Mutating a helical minibinder against a metallo-endopeptidase domain protein

The target is a lysine-specific metallo-endopeptidase domain-containing protein, possibly just one domain of it. The site is a mostly helical surface with adjoining loops, mixing nonpolar, basic and acidic side chains.

Target sequence: MTTIHTAFWNDRRAAVRHASIQWTVRDGNRQRCYNSEAARLHPRAGKFDDRQAAKGFARLCAKIAIRHMIATGVIADYDKVTQEVVRASFKVAMTKESRAVCDGCSAGVYFAKWGWTDTIITHEVAHWADQWAHKLGGKATLSAYEPHGPKWRGWYTYLLAAASDRFTVEGITAGWKADRLPVLMP

Starting binder, with 63 residues and two helices: SSSSSAVEKKKKELKDEIIQLSDVLIIKLKEVKDSGKISPTAAQIIINLIILIIENIIKLKKL

Here is the predicted structure of the unmutated complex.
């Protein structure tokens, strides 16, 4: 509520809003990623029977992602405004649809009960994390974005292994490699 | 009274998150209890959940 905080917040919000301008999308490996998950990840997934636990798992993944963005410098440790903007943008709901949404002002993950698994939840939270890392990477927002590219596979791998003891980075990475899908760890 | 709407929304979000993270923690604790074993990865997940829950409780108390 201080004048300094308000001015900084307004400037930062304007910068984040401009970074939400749509970028060119390349998604040629989408189906290959789905096939790899169906063969190697989803059969081993842990399932949540409770809506609150599924939401809790999504929130755990999001907090791990934010902490990693700070630890690696994607978000500066001193930049508390950006940290709060990213944190506040994460929304989770459980519906009949499974999807991820990030438009710079809100990002939601929505799951039918069939998608209340650690792998499917992490798949969608990885989109949210990857979109923020892409926006905050300091490059022009007109760079091509790959929703199911190597950076997204990196976030998926990192988050799943950090939030679920059913999986390891090594095991997940071996699966991507076997399907010739490169991984760039965050 | 109108400014309190943002505070009440934040309080509800923190409460929901505390409940949601607690439900995950209970699942992990029951798995450890039933198996009698705890892996290093499971221990890190449990510790992280506890820290996150406590941080949210502290934030809630400050509102």
């Amino acid at each position: 509520m201080t004048t300094i905080h308000t001015a900084f917040w307004n400037d930062r919000r304007a910068a984040v809003r401009h970074a939400s301008i749509q970028w060119t999308v390349r998604d040629g490996n989408r189906q290959r990623c789905y096939n790899s998950e169906a063969a190697r990840l989803h059969p081993r997934a842990g399932k949540f029977d409770d809506r609150q636990a599924a939401k809790g798992f999504a929130r755990l993944c999001a907090k791990i992602a934010i902490r990693h963005m700070i630890a690696t410098g994607v978000i500066a440790d001193y930049d508390k405004v950006t940290q709060e903007v990213v944190r506040a943008s994460f929304k989770v709901a459980m519906t009949k649809e499974s999807r991820a949404v990030c438009d710079g002002c809100s990002a939601g993950v929505y799951f039918a009960k069939w998608g209340w698994t650690d792998t499917i939840i992490t798949h969608e939270v990885a989109h949210w994390a990857d979109q923020w890392a892409h926006k905050l990477g300091g490059k022009a927002t007109l760079s091509a974005y790959e929703p199911h590219g190597p950076k997204w596979r990196g976030w998926y791998t990192y988050l799943l292994a950090a939030a679920s003891d059913r999986f390891t980075v090594e095991g997940i990475t071996a699966g991507w490699k076997a399907d010739r899908l490169p991984v760039l760890m965050p | 009274s109108s400014s309190s709407s943002a505070v009440e929304k934040k309080k509800k979000e923190l409460k929901d998150e505390i409940i949601q993270l607690s439900d995950v923690l209970i699942i992990k604790l029951k798995e450890v209890k039933d198996s009698g074993k705890i892996s290093p990865t499971a221990a890190q997940i449990i510790i992280n959940l506890i820290i996150l829950i406590i941080e949210n409780i502290i934030k809630l108390k400050k509102l």

Every structure and binding effect described here is predicted by computation, not measured. Each candidate makes one binder mutation in the parent sequence, the best design so far, and is compared with it.

What happens when Asn48, in the second helix, becomes Asp?

Result: Asn48 to Asp is predicted to weaken binding greatly and is dropped. Asn hydrogen-bonds to target Arg67, whereas the candidate cannot be placed reliably on the target. An acid might seem to suit arginine, but its charge may be costly near the target's nonpolar Leu60 and Ile64.

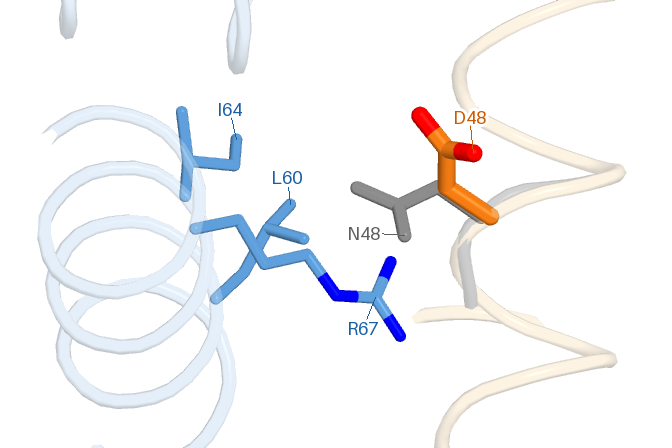
Asn48 to Asp, overlaid on the parent's pose, with the old side chain gray, the new one orange and target Leu60, Ile64 and Arg67 blue. In every panel, a dashed line is a polar contact in that particular model; the text goes by what most predictions agree on, which may be fewer bonds.

What does Lys61 to Ile do near the end of the second helix?

Result: This candidate is expected to be a much weaker binder and is set aside. Lys61 has no stable target contact, and the Ile version has no dependable binding position, so contacts do not explain the loss.

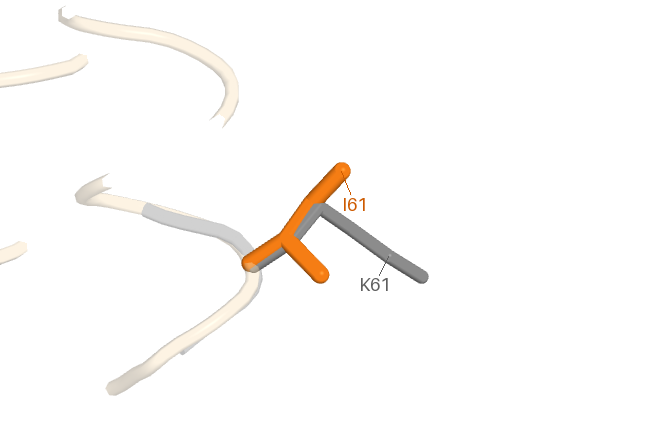
Lys61 to Ile, overlaid on the parent's pose, with no target residue close enough to draw.

How does Lys37 to Ser, in the binder's loop, fare?

Result: It is predicted to be advantageous, and Ser37 enters the parent sequence. Neither residue holds a contact with the target, so the interface offers no direct explanation.

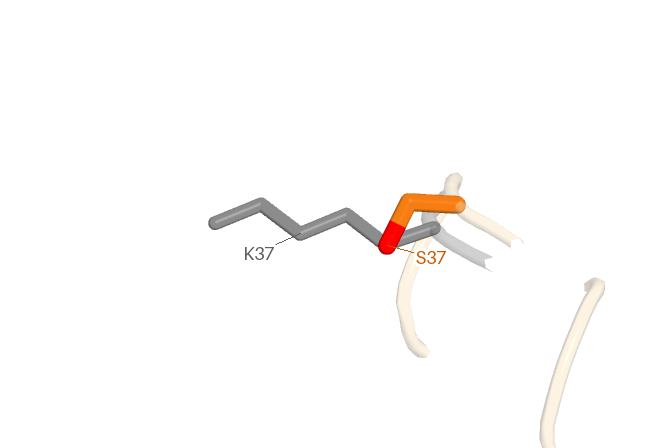
Lys37 to Ser, with no target residue close enough to draw.

What follows from Thr41 to Lys, early in the second helix?

Result: The mutation is predicted to strengthen binding and is kept. Thr rests against target Asp165. Lys retains that contact, touches target Ala161 and hydrogen-bonds to the target backbone at Ala161, Ser164 and Phe167. Binder Leu21 also gains contact with target Lys63. A long side chain ending in an amine suits backbone carbonyls, although the benefit could also come from removing Thr.

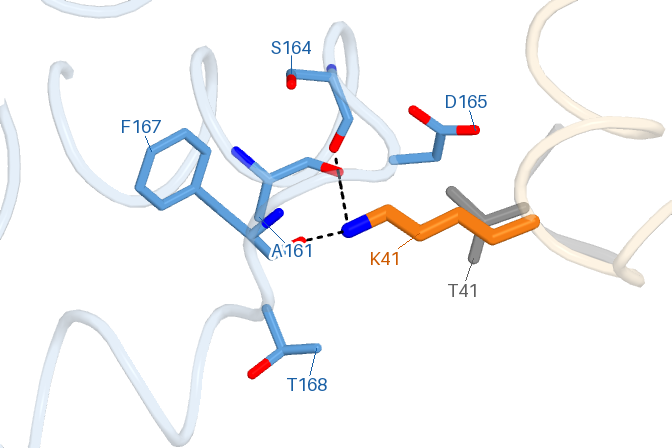
Thr41 to Lys beside target Ala161, Ser164, Asp165 and Phe167.

What is the effect of Asp23 to Ala in the first helix?

Result: The candidate is expected to be a stronger binder and becomes the parent sequence. Both residues lie against target Gln52 and Ala53, but Asp also puts a negative charge near target Asp50. Ala probably relieves that repulsion, and it generally suits helices. Binder Ile19 now reaches target Gln52 too.

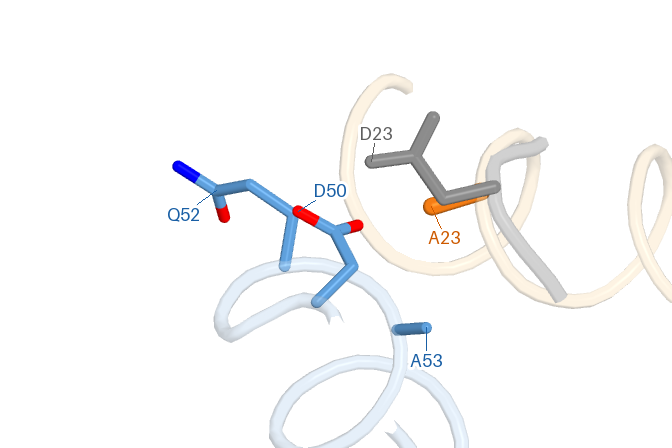
Asp23 to Ala beside target Asp50, Gln52 and Ala53.

How does binding respond to Lys28 to Asn, further along that helix?

Result: The mutation is predicted to be tolerated, without gain, so Lys stays. Its salt bridge to target Asp165 disappears, and Asn finds no lasting partner. Other shifts may compensate: binder Ser39 hydrogen-bonds to that Asp165, binder Glu31 no longer sits near its like charge, and binder Ile27 meets target Phe48.

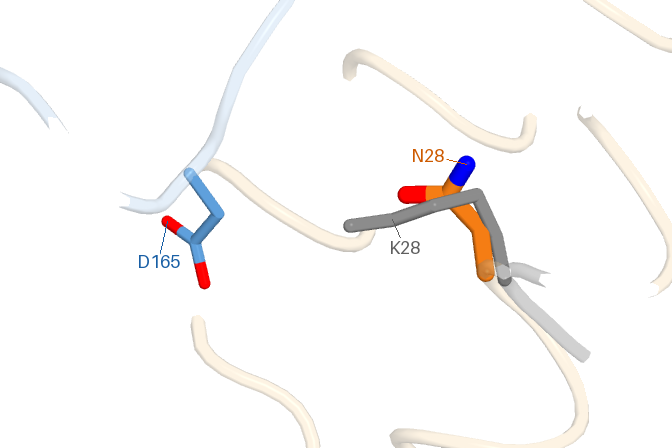
Lys28 to Asn beside target Asp165.

What does Ile45 to Met do in the second helix?

Result: It is predicted to weaken binding, and Ile stays. Both side chains touch target Ala163, Ser164 and Asp165. Binder Ile27 gains contact with target Phe48, and binder Lys28 hydrogen-bonds to the backbone of target Ala163, but binder Lys41 stops resting on target Asp165. Compact, branched Ile may fit this spot better than flexible Met.

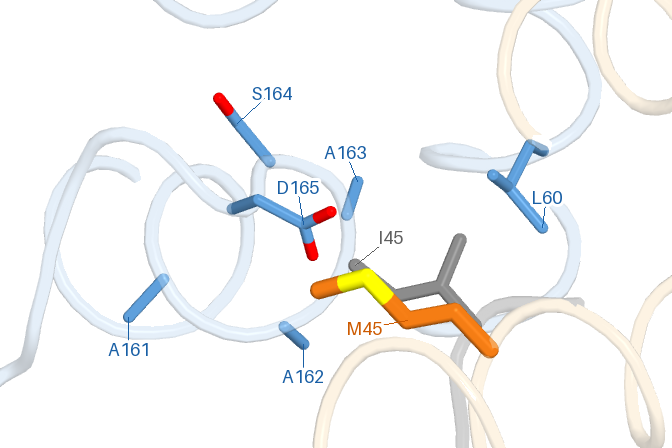
Ile45 to Met beside target Leu60 and Ala161 through Asp165.

What happens with Gln20 to Glu in the first helix?

Result: Predicted binding is about the same, and Gln stays. Gln hydrogen-bonds to target Gln52 and Arg59 and lies against target Gln52 and Lys55. Glu keeps the Lys55 contact and forms a salt bridge with Arg59, apparently an even trade.

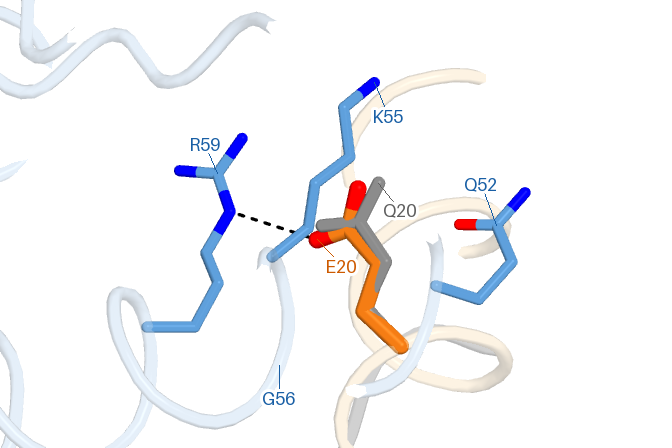
Gln20 to Glu beside target Gln52, Lys55, Gly56 and Arg59.

How does Glu17 to Ala, one turn earlier, fare?

Result: It is predicted to be tolerated but is not adopted. Ala still touches target Arg59 while giving up salt bridges to target Arg59 and Lys63. Those pairs may add little net benefit, as often happens when water competes for charges.

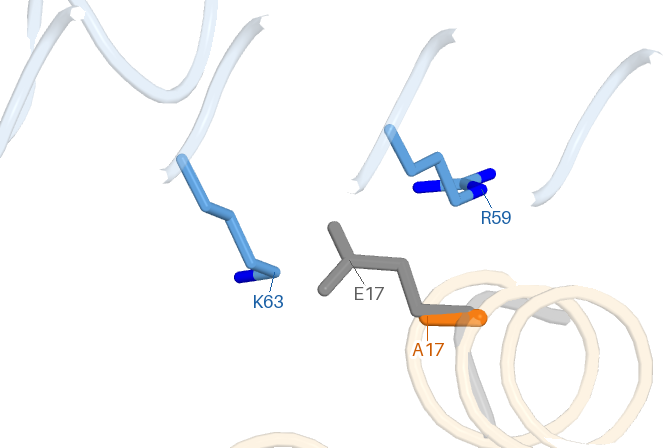
Glu17 to Ala beside target Arg59 and Lys63.

What comes of shortening Gln20 to Asn?

Result: The candidate is expected to bind about as well, and the parent sequence stands. Asn keeps the hydrogen bonds to target Gln52 and Arg59 and the contact with target Lys55, while leaning on Arg59 instead of Gln52. Either amide seems to serve.

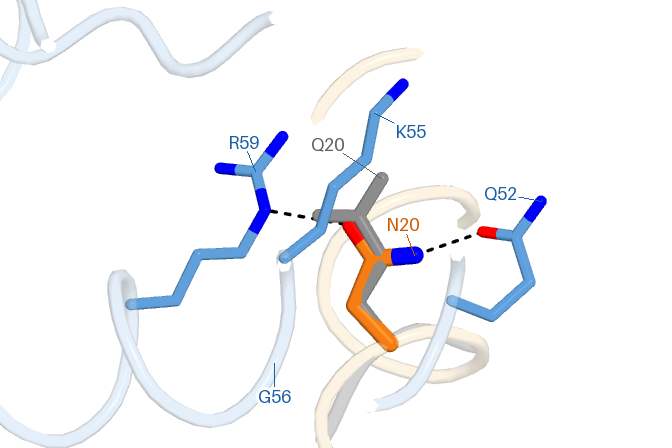
Gln20 to Asn beside target Gln52, Lys55, Gly56 and Arg59.

What is the effect of Lys41 to Arg?

Result: Little change in binding is predicted, so Lys stays. Arg preserves the backbone hydrogen bonds and the contact with target Asp165, adding a bond to that residue's backbone. Binder Ile27 also meets target Phe48. These extra contacts bring no evident advantage.

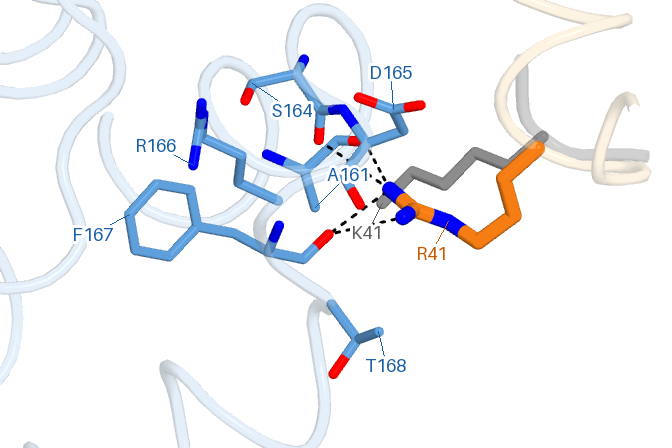
Lys41 to Arg beside target Ala161, Ser164, Asp165 and Phe167.

What does Ile19 to Lys do in the first helix?

Result: This mutation is predicted to be neutral and is not kept. Ile's contact with target Gln52 goes unreplaced, and binder Gln20 loses its hydrogen bonds to target Gln52 and Arg59. This polar part of the interface appears forgiving.

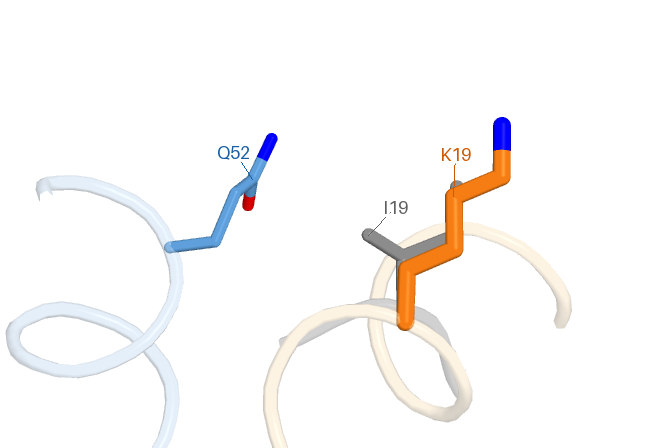
Ile19 to Lys beside target Gln52.

How does binding respond to Lys28 to Leu?

Result: Binding is expected to remain similar, and Lys stays. Like Asn, Leu gives up the salt bridge to target Asp165 and makes no persistent contact, suggesting that the bridge is dispensable.

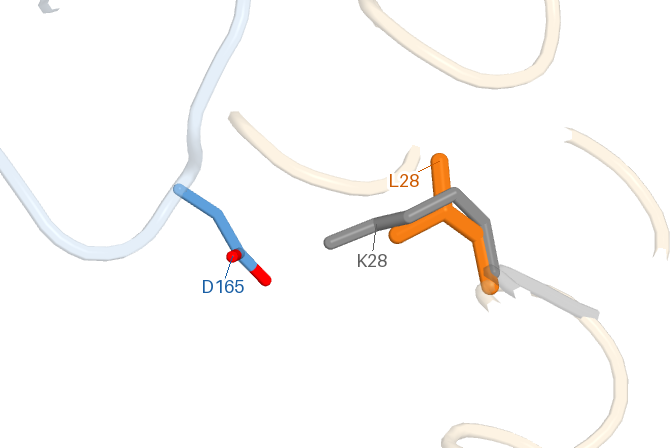
Lys28 to Leu beside target Asp165.

What follows from Leu49 to Phe, midway along the second helix?

Result: It is predicted to be severely damaging and is rejected. Phe touches target Leu60, as Leu does, but binder Leu21 loses contact with target Arg59 and Leu60, and binder Glu17 loses its salt bridge to Arg59. The bulky ring probably pushes the first helix out of its close fit.

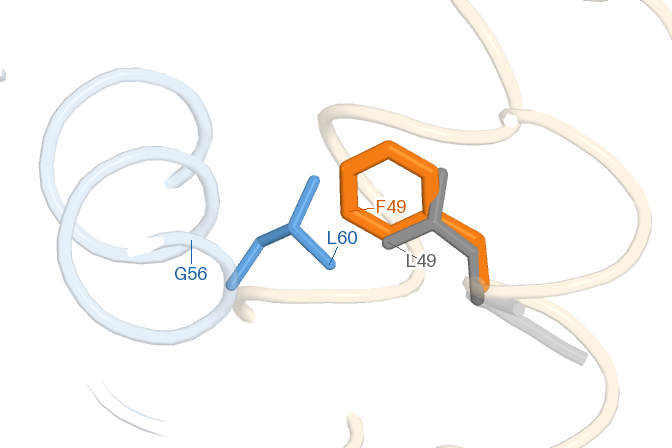
Leu49 to Phe beside target Gly56 and Leu60.

What happens with Ser3 to Asn at the start of the first helix?

Result: Predicted binding hardly changes, and Ser stays. Neither residue engages the target consistently, which fits the lack of effect.

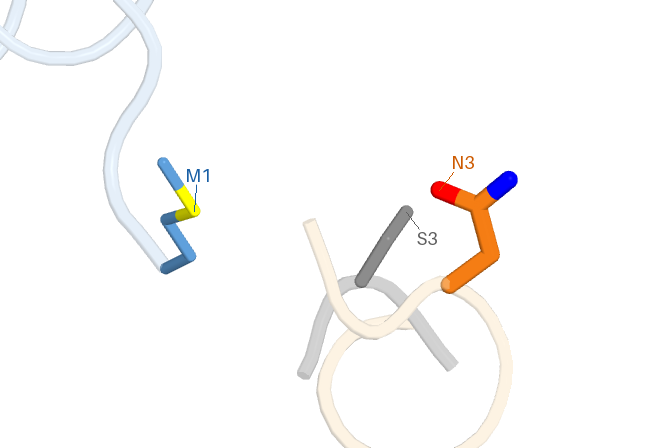
Ser3 to Asn with target Met1.

How does Lys41 to Ser fare?

Result: It is predicted to be tolerated, though Lys remains. Ser touches target Asp165, as binder Ala42 now does, but the backbone hydrogen bonds are gone. Those bonds alone therefore seem unable to explain the earlier gain over Thr. Removing Thr, whose branching near the backbone is awkward in helices, may matter more.

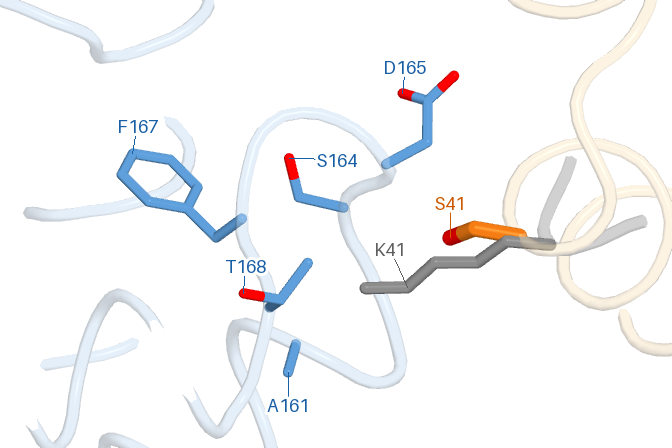
Lys41 to Ser beside target Ala161, Ser164, Asp165 and Phe167.

What is the effect of Asn48 to Phe?

Result: The candidate is expected to be a comparable binder, and Asn stays. Phe trades the hydrogen bond to target Arg67 for packing against target Leu60, Ile64 and Arg67, while binder Leu21 loses contact with target Arg59. Since both neutral residues work, Asp's predicted damage plausibly comes from its charge.

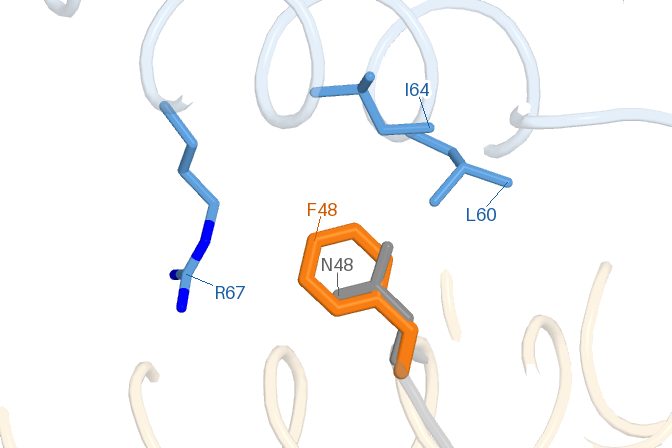
Asn48 to Phe beside target Leu60, Ile64 and Arg67.

The best design overall combines Asp23 to Ala, Lys37 to Ser and Thr41 to Lys, and is expected to be a far stronger binder than the start.

Final sequence: SSSSSAVEKKKKELKDEIIQLSAVLIIKLKEVKDSGSISPKAAQIIINLIILIIENIIKLKKL

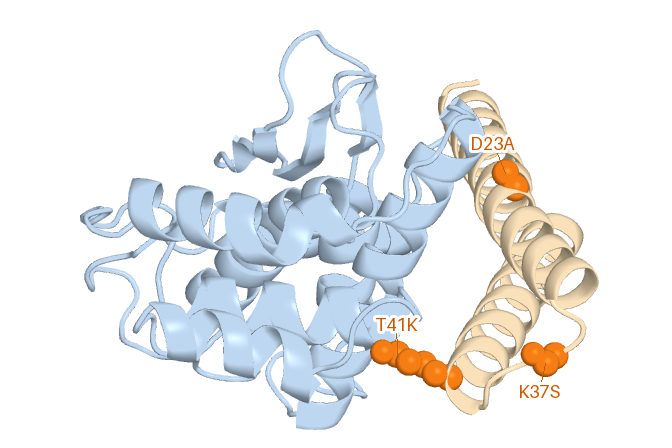
The final complex, with the target pale blue, the binder pale orange and the side chains that differ from the start as orange spheres.

The predictions favor a closely fitted nonpolar center: binder Leu21 and Leu49 on target Leu60, binder Val24 on target Ala53, Gly56 and Phe57, and binder Ile45 on target Ala163 through Asp165. The roles of Leu21 and Val24 rest on contacts alone, as neither is mutated. Around this center, the favored binder has small, uncharged Ala23 near target Asp50, Ser37 in its loop, and Lys, Arg or Ser rather than Thr at position 41. Position 48 accepts neutral Asn or Phe, and positions 17, 19, 20 and 28 tolerate the single mutations tried.

In the binder, the predictions disfavor Asp at 23 or 48, Met at 45, Phe at 49 and, for reasons the contacts leave open, Ile at 61.